# Lecture Notes: Mutating an Antibody Fv Against an Anti-Sigma Factor Antagonist

The target was an anti-sigma factor antagonist from Acidobacteriota, and the sequence used may be only one domain of it. Proteins of this family help control bacterial transcription by binding anti-sigma factors, which frees sigma factors to act.

Target sequence: MLEIQTRRVEPDIVVLEIAGKITLGRESKELEWATENLVREQQKKIIFDLTGVTRIDSTGVGIIVMSAAQVKNSGGELRVAGAMGHVEQVLRLSSVDKLVALHPSATAAATGF

The binder was an antibody Fv, with a heavy chain variable domain (HC) and a light chain variable domain (LC). Residues are numbered sequentially along each chain as shown, not by an antibody scheme.

Starting binder: VH: DVQLQESGPSLVKPSQTLSLTCSVTGDSVSRFRSSWIRKFPGNRLEYMGYVAPSGITTYNPSLKSRISITRDTSKNQYYLDLNSVTTEDTATYYCANRGDVYWGQGTLVTVSA VL: DIVLTQSPATLSVTPGNSVSLSCRASQSVNNKLHWYQQKSHESPRLLIKFASTLMSGIPSRFSGSGSGTDFTLSINSVETEDFGMYFCQQSRLLPNTFGGGTKLEIK

Co-folded model of the target and the binder:
Amino acid sequence: MLEIQTRRVEPDIVVLEIAGKITLGRESKELEWATENLVREQQKKIIFDLTGVTRIDSTGVGIIVMSAAQVKNSGGELRVAGAMGHVEQVLRLSSVDKLVALHPSATAAATGF
Amino acid sequence: DVQLQESGPSLVKPSQTLSLTCSVTGDSVSRFRSSWIRKFPGNRLEYMGYVAPSGITTYNPSLKSRISITRDTSKNQYYLDLNSVTTEDTATYYCANRGDVYWGQGTLVTVSA
Amino acid sequence: DIVLTQSPATLSVTPGNSVSLSCRASQSVNNKLHWYQQKSHESPRLLIKFASTLMSGIPSRFSGSGSGTDFTLSINSVETEDFGMYFCQQSRLLPNTFGGGTKLEIK
């Protein structure tokens, strides 16, 4: 199960508060669609807050990479925050941390954004 | 398999603080968004606010500084404090979790002199 | 705040007939529109998330459609356990908001 809640940090930052699993199937599609909606709405500063994420597979890693590329192609930037434990390990082993900086929190990711 | 139960007083006097507890079983209170929603007489629902897995709280602006939502992960509970209540705060209060999929049974709180 | 207007306020139906309940948003909520059922003395129960996704364990006679501002919950062949209140909720813009509800009652 995946939960995505959108909130704003003034003046122009959007945070996706993500909880549950980012895995092959409907969960990956829900995150992909959420990102597509934000890009369509011309949101340029996006943070994925992964604090509530407990599991990620290779499809989920791919969605994060594709989302970062999609936002960059629209002239924006995607930042990742709050990845811990298994999720942090998967992201580091997959070298996602070389493509998108991993921030300790959404507050840290928003600083200087 | 997640269960929520509200507890607290059923009668509160005007100008006092309404304090409620939501006890959660079957999952960690910090894994998903933990929300408070109330239903007024006449079937109007109001989303009061939530605490995210990160610990960040988000409140309905209509409640401004009157509301506080906190949690205690060691007890697997989260709490609502609503300050300076009036008779207009008479409602059934629900706690809800996992993107508002799981709801407690609700507790009626009457505000009366 | 996004205002959700539900119509009709009350819908009387004979079991076996089909009904449609309307929810209209004051501005687009994309597909971030959810449907809840609440029976007397029970808590709300999520039926449909994201306009059209039926929750696990919900009977297939329930379906949802719509996007943007206009949404419909359909119940094919209403059963006696379906009577109660129905609410729509949007989650696109905080604060999340609910419609005023539609009461489904026996004719």
């Amino acid at each position: 199960m995946l939960e995505i809640q959108t909130r704003r940090v003034e003046p122009d930052i959007v945070v996706l508060e993500i909880a549950g699993k980012i895995t092959l199937g409907r969960e990956s599609k829900e995150l992909e669609w959420a990102t597509e909606n934000l890009v369509r709405e011309q949101q340029k500063k996006i943070i994925f807050d992964l604090t509530g994420v407990t599991r990620i597979d290779s499809t989920g890693v791919g969605i994060i990479v594709m989302s970062a590329a999609q936002v960059k192609n629209s002239g924006g930037e995607l930042r990742v925050a709050g990845a811990m434990g298994h999720v942090e390990q998967v992201l580091r082993l997959s070298s996602v941390d070389k493509l998108v900086a991993l921030h300790p929190s959404a507050t840290a990711a928003a600083t200087g954004f | 398999d997640v269960q929520l139960q509200e507890s607290g007083p059923s009668l509160v006097k005007p100008s006092q603080t309404l304090s409620l507890t939501c006890s959660v079983t079957g999952d960690s209170v910090s894994r998903f968004r933990s929300s408070w929603i109330r239903k007024f007489p006449g079937n109007r629902l109001e989303y009061m606010g939530y605490v995210a897995p990160s610990g960040i709280t988000t409140y309905n602006p209509s409640l401004k500084s009157r509301i506080s939502i906190t949690r205690d992960t060691s007890k697997n509970q989260y709490y609502l404090d609503l300050n300076s209540v009036t008779t207009e705060d008479t409602a059934t209060y629900y706690c809800a979790n996992r993107g508002d999929v799981y709801w407690g049974q609700g507790t009626l709180v009457t505000v009366s002199a | 705040d996004i205002v959700l207007t539900q119509s009709p306020a009350t819908l009387s139906v004979t079991p076996g007939n089909s009904v449609s309940l309307s929810c209209r948003a004051s501005q687009s909520v994309n597909n971030k529109l959810h449907w809840y059922q609440q029976k007397s003395h029970e808590s709300p129960r999520l039926l449909i998330k994201f306009a059209s996704t039926l929750m696990s364990g919900i009977p297939s006679r329930f379906s949802g459609s719509g996007s943007g501002t206009d949404f419909t919950l359909s119940i094919n062949s209403v059963e006696t356990e379906d009577f109660g209140m129905y609410f729509c909720q949007q989650s696109r813009l905080l604060p999340n908001t609910f419609g005023g509800g539609t009461k489904l009652e026996i004719k």

The site on the target combined three surfaces. The first was the N-terminal strand, with M1, E3, Q5 and R7, flanked by E17, A19 and G20. The second was a loop containing T51, G52 and T54. The third was a helical face carrying the acidic residues E30 and E41. In the starting model HC covered the strand and the loop: HC R33 and HC Y50 bonded to E3, Q5 and E17, while HC P53 and HC S54 rested on the loop. LC reached the helices, where LC K49 paired with E30 and LC R92 with E41.

Structures and outcomes alike were computed with a structure prediction model, not measured, so whether any of these designs really binds is unknown. Each mutant was compared with the baseline, meaning the best design up to that point.

1. The first mutant carried one mutation, HC V29I in CDR-H1. It was computed to be neutral, and the baseline stayed as it was. V29 had no steady contact with the target, and neither did I29. Both side chains are hydrophobic and differ by a single carbon, so a small effect is probably what one should expect away from the interface. Elsewhere in the model HC R33 gained a salt bridge with E3, while HC V101 lost its contact with M1.

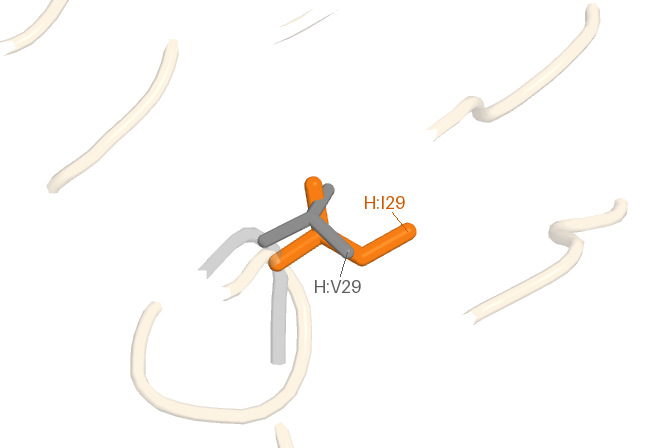
Close-up of HC V29I, with the old side chain in gray and the new one in orange; target residues would be blue, but none is close enough to be drawn. Only one of the repeated predictions is pictured each time, with dashes for its possible hydrogen bonds; only those that persist from model to model count as bonds in the text.

2. The next mutant changed CDR-H2 with HC S54H. The mutation was computed to be strongly unfavorable, and the baseline was kept. In the baseline the small S54 lay against T51 in the target's loop. With histidine there, the model no longer placed the residue against the target with any confidence. A likely reason is size: an imidazole ring needs far more room than a serine side chain.

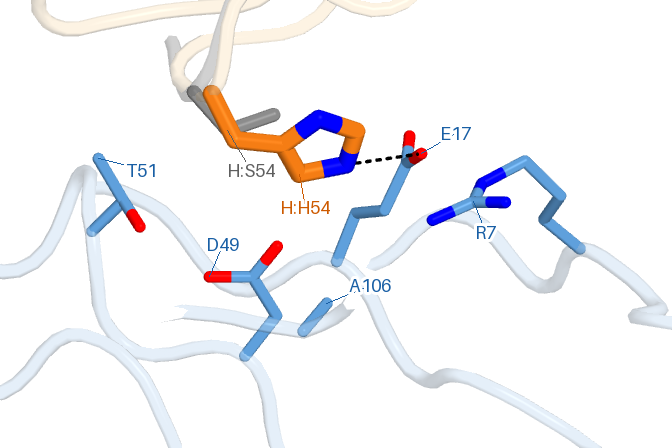
Close-up of HC S54H, with target residues R7, E17, D49, T51 and A106.

3. This mutant combined three HC mutations: S54M in CDR-H2, and R98Y and G99R in CDR-H3. Together they brought a large predicted loss, so the baseline did not change. Before, S54 touched T51, R98 rested on M1, and the backbone of G99 hydrogen-bonded to E3. Afterwards none of the three new residues had a reliable position. Methionine, like histidine, is much larger than serine, and arginine is much larger than glycine, so crowding may have contributed. The mutant cannot show which mutation did the harm.

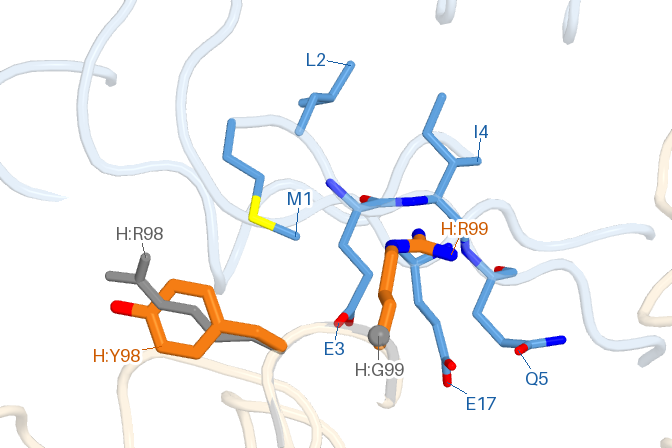
Close-up of HC G99R and HC R98Y, laid onto the earlier design's pose, with target residues M1, L2, E3, I4, Q5 and E17.

4. Here HC I56V in CDR-H2 was paired with LC K32Q in CDR-L1. The pair was computed to be favorable by a clear margin, and this mutant became the new baseline, carrying HC V56 and LC Q32. V56 kept the contact with R7 that I56 had made. LC K32 had no steady contact, whereas LC Q32 came just within reach of T6. Nearby, LC N30 now packed against N37, LC N31 hydrogen-bonded to N37, and LC K49 added packing on E30. An uncharged, polar glutamine may suit the neighborhood of T6 better than a charged lysine, but the two mutations were never separated.

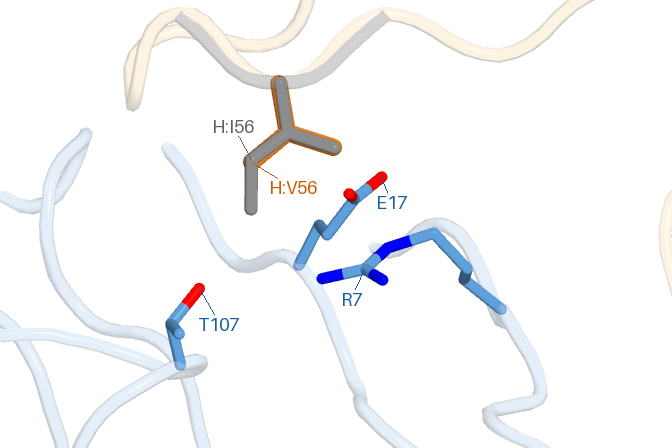
Close-up of HC I56V, with target residues R7, E17 and T107.

5. HC Y50G in CDR-H2 was combined with LC R92E in CDR-L3. This mutant was expected to reduce affinity severely, and the baseline stood. HC Y50 had packed on Q5 and E17 and hydrogen-bonded to E17; G50, without a side chain, made no steady contact. LC R92 had formed a salt bridge with E41, and E92 instead put a negative charge near that negative residue. Lost contact and charge repulsion both plausibly contributed, in unknown shares. New contacts, including a salt bridge from HC R33 to E17, did not make up for the damage.

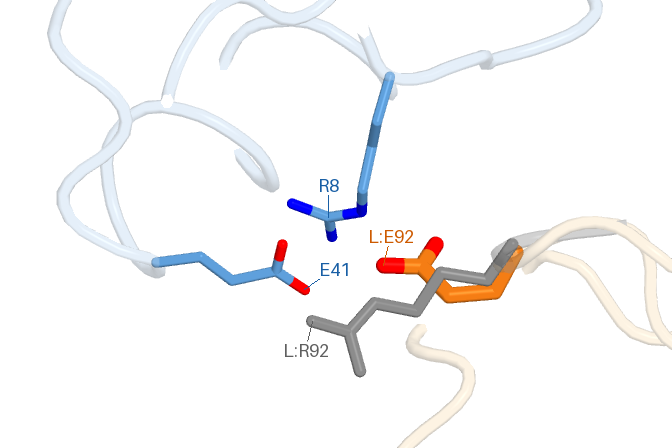
Close-up of LC R92E, with target residues R8 and E41.

6. The mutations were HC P53K in CDR-H2 and LC K49R in the light chain framework. The result was a large predicted loss, and the baseline was retained. P53 had packed on T51 and G52, while LC K49 had packed on and formed salt bridges with E27 and E30. Neither replacement was placed with confidence. Arginine keeps lysine's positive charge, so charge alone does not account for a problem at LC 49, and the contacts do not reveal which mutation mattered more.

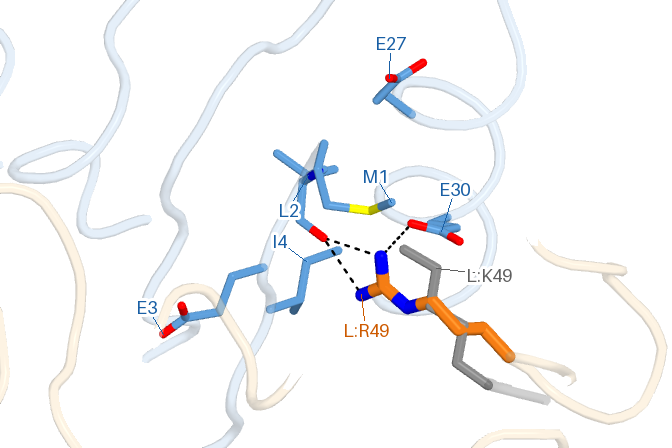
Close-up of LC K49R, with target residues M1, L2, E3, I4, E27 and E30.

7. Three mutations came together: HC F32G in CDR-H1, HC T57I in CDR-H2 and LC R92H in CDR-L3. Predicted affinity was essentially unchanged, and the baseline remained. HC F32 had packed on E3, A19 and G20, whereas G32 only grazed E3 and A19. HC residue 57 had no steady contact before or after. LC H92 kept a hydrogen bond to E41, and its backbone gained one to R8. The lost aromatic packing may have been offset by contacts gained elsewhere, such as HC Y102 on M1 and LC F50 on I4.

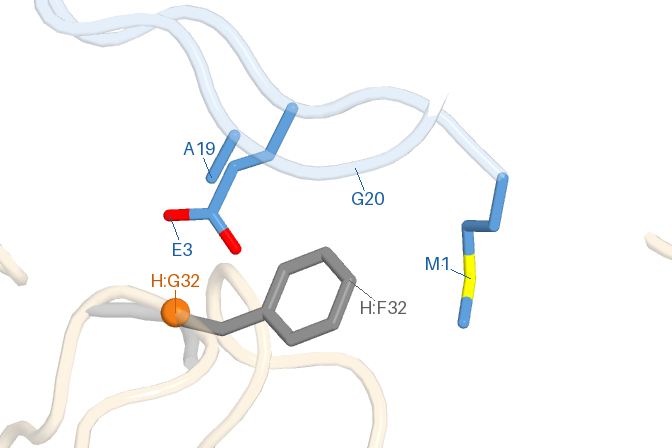
Close-up of HC F32G, with target residues M1, E3, A19 and G20.

8. A single mutation, LC R92K, was computed to make no real difference, so the baseline held. Both R92 and K92 formed a salt bridge with E41. The shared positive charge is the probable reason the swap was tolerated. The model did lose two HC contacts, R33 packing on E3 and V56 packing on R7, without a matching drop in the outcome.

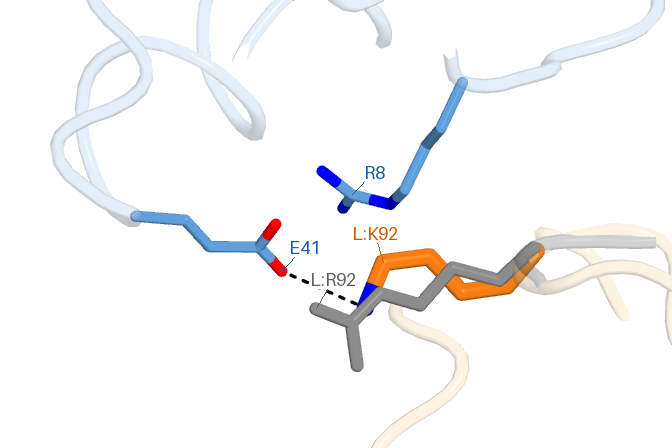
Close-up of LC R92K, with target residues R8 and E41.

9. This mutant joined HC T58V in CDR-H2 to LC N30F in CDR-L1. It came out level with the baseline, which was not replaced. HC T58 had only brushed R7, and V58 did the same. LC N30 had packed on N37 and hydrogen-bonded to E41; F30 gave up that hydrogen bond but packed on N37, R40 and E41. Wider aromatic contact may have roughly paid for the lost polar one.

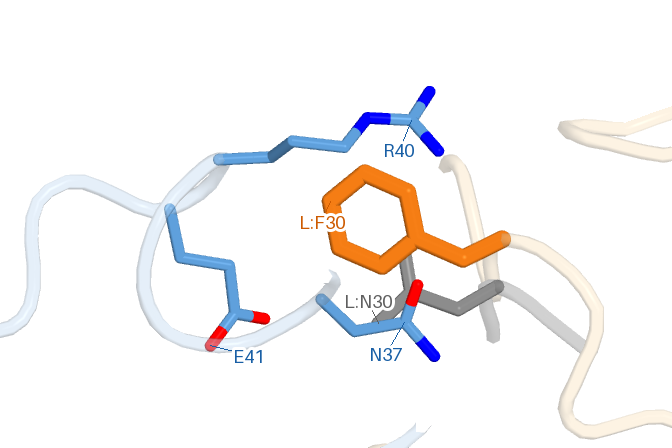
Close-up of LC N30F, with target residues N37, R40 and E41.

10. HC R33G in CDR-H1, HC G99K in CDR-H3 and LC R92S in CDR-L3 were introduced together. They were computed to be strongly unfavorable, leaving the baseline in place. HC R33 had packed on E3 and Q5, with its backbone bonded to E3 and its side chain to Q5. HC G99 had offered a backbone hydrogen bond to E3, and LC R92 a salt bridge to E41. No replacement was placed reliably. Removing two positive side chains that contacted this site probably hurt, though the mutant does not separate that from the added bulk of K99.

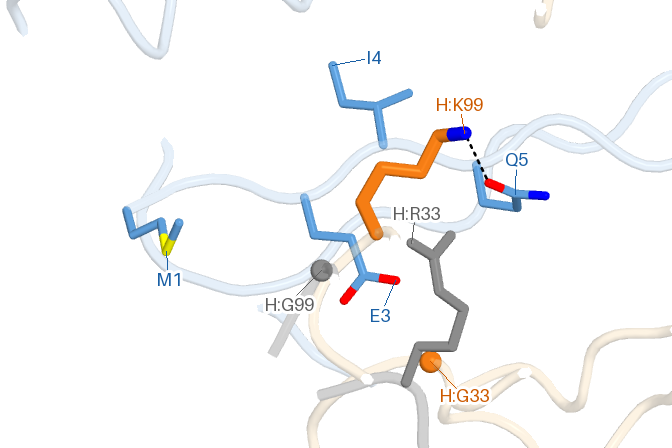
Close-up of HC G99K and HC R33G, with target residues M1, E3, I4 and Q5.

11. HC Y50F in CDR-H2 was combined with LC L93F in CDR-L3. A large loss in affinity was predicted, and the baseline was unchanged. Phenylalanine keeps tyrosine's ring but lacks its hydroxyl, so it could not preserve the side-chain hydrogen bond to E17. LC L93 had made only slight contact with R8, and F93 is bulkier. Neither new residue had a confident position. The missing hydroxyl is a reasonable suspect, but F93 may share the blame.

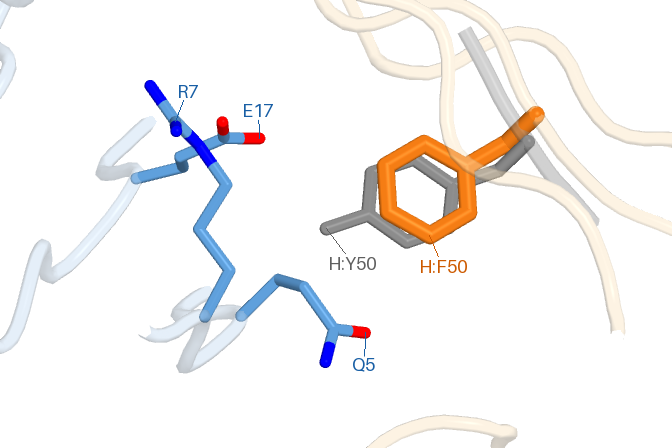
Close-up of HC Y50F, with target residues Q5, R7 and E17.

12. HC F32G returned, now with LC L54S in CDR-L2 and LC S91N in CDR-L3. The mutant was expected to enhance affinity by a clear margin and became the new baseline, carrying HC G32, LC S54 and LC N91. As before, HC G32 only grazed E3 and A19, and LC residue 54 had no steady contact on either side of the change. LC S91 had lightly touched Q5 and T6. LC N91 placed a side-chain hydrogen bond on the backbone of I4 and also bonded to Q5 and T6. Asparagine's larger polar side chain may explain the richer bonding, but the gain belongs to the trio.

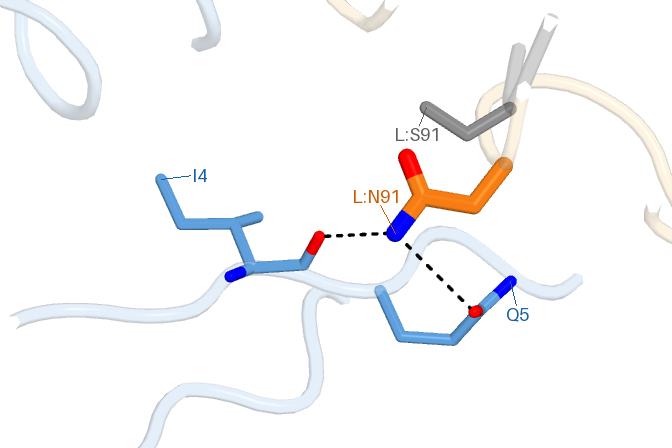
Close-up of LC S91N, with target residues I4 and Q5.

13. LC T53N in CDR-L2 was the only mutation here. It was computed to be favorable, again by a clear margin, and the baseline moved on to include LC N53. T53 had made only light contact with R26, E27 and E30. The N53 side chain hydrogen-bonded to the backbone of R26 and to the side chains of R26 and E30. Asparagine's amide is more versatile in hydrogen bonding than threonine's hydroxyl, which fits the result. With no other mutation present, the predicted gain can be assigned to this one.

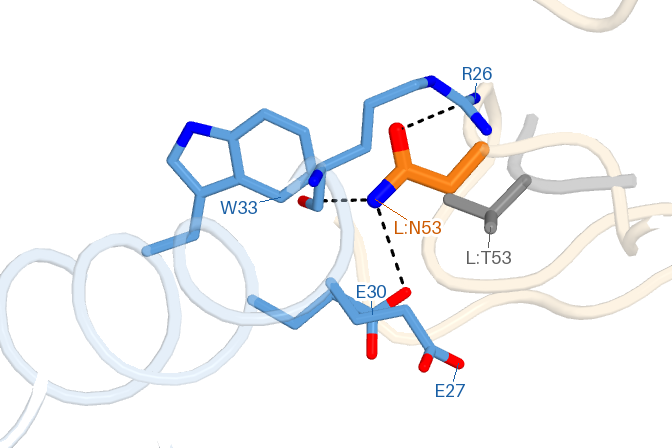
Close-up of LC T53N, with target residues R26, E27, E30 and W33.

14. Two LC mutations were made, N30S in CDR-L1 and N91S in CDR-L3. The outcome was about even, so the baseline stayed. S30 still packed on N37 but lost the hydrogen bond to E41. S91 fell back to light contact with Q5 and T6, without N91's bonds to I4 and Q5. The lost contacts therefore do not explain the flat outcome. They also caution against giving N91 sole credit for the earlier gain.

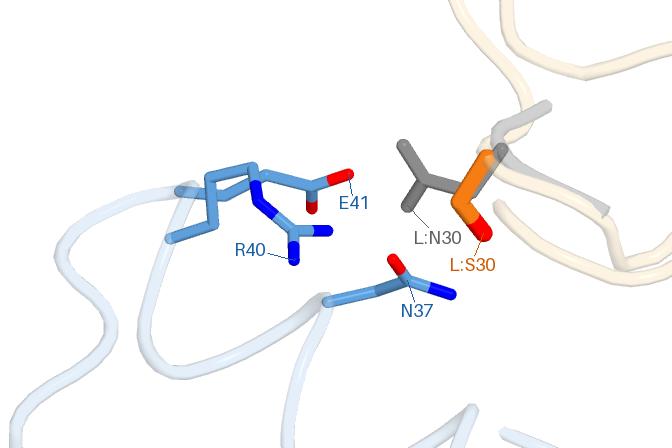
Close-up of LC N30S, with target residues N37, R40 and E41.

15. The mutations were HC G32Q in CDR-H1, HC R98F in CDR-H3 and LC S54I in CDR-L2. No meaningful change was predicted, and the baseline was kept. HC Q32 grazed E3 and A19 just as G32 had. HC R98 had packed on M1 alone, while F98 spread over M1, L2, E3, A19 and G20. The backbone hydrogen bond from LC residue 54 to R26 survived, as a backbone contact can when a side chain changes. The broader F98 contact brought no net benefit, perhaps because LC F50 lost its packing on I4.

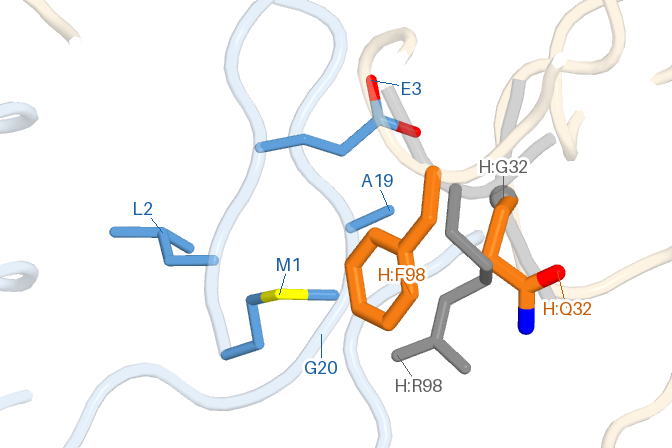
Close-up of HC R98F and HC G32Q, with target residues M1, L2, E3, A19 and G20.

16. The single mutation LC L94M in CDR-L3 was computed to be neutral, and the baseline was not replaced. L94 had packed on R7; M94 instead made light contact with Q5 and T6. Both side chains are hydrophobic and similar in size, which may be why the shift cost little. LC L93 gained packing on R8, while LC Q32 lost its bond to T6 and LC F50 its contact with I4.

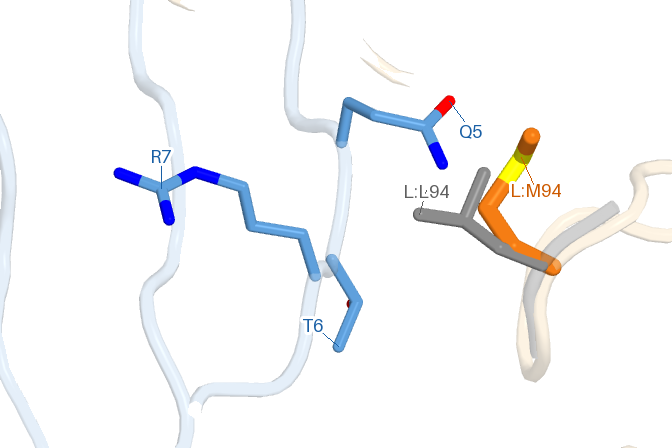
Close-up of LC L94M, with target residues Q5, T6 and R7.

The best design overall was the mutant that added LC T53N. Relative to the start it carried HC F32G and I56V, and LC K32Q, T53N, L54S and S91N. Its predicted improvement over the starting design was large, and its interface was modelled with confidence.

Final binder: VH: DVQLQESGPSLVKPSQTLSLTCSVTGDSVSRGRSSWIRKFPGNRLEYMGYVAPSGVTTYNPSLKSRISITRDTSKNQYYLDLNSVTTEDTATYYCANRGDVYWGQGTLVTVSA VL: DIVLTQSPATLSVTPGNSVSLSCRASQSVNNQLHWYQQKSHESPRLLIKFASNSMSGIPSRFSGSGSGTDFTLSINSVETEDFGMYFCQQNRLLPNTFGGGTKLEIK

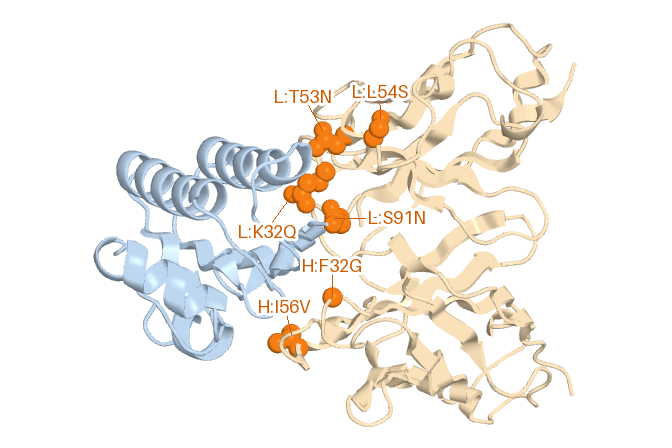
The whole final complex, with the target in pale blue, the binder in pale orange, and the side chains that differ from the start as orange spheres.

What does this target want from a binder? On HC, the predictions favor a tyrosine at 50, which packs on Q5 and E17 and bonds to E17. Glycine and phenylalanine there both appeared in mutants with large predicted losses, though each had a partner mutation. They also favor a small residue at HC 54, beside T51: histidine alone was strongly unfavorable, and methionine appeared in another poor mutant. HC R33, P53 and G99 are best kept as well, with less certainty, since they were changed only in combinations.

On LC, the acidic helices favor positive charge. Lysine at 49 pairs with E27 and E30, and its one replacement, arginine, came in a failed pair. At 92, arginine and lysine performed alike and histidine was tolerated in a combination, while glutamate and serine appeared only in mutants that fared badly. A negative charge facing E41 is best avoided. The clearest single lesson is asparagine at LC 53, whose polar side chain bonds to R26 and E30. Asparagine at LC 91 is reasonable but not proven necessary.

Other positions looked forgiving: HC 29, and LC 30 and 94, took changes with little predicted effect, as did HC 32 in its combinations. More contact did not always mean a better prediction, so the model favors protecting the charged and hydrogen-bonding anchors before adding bulk.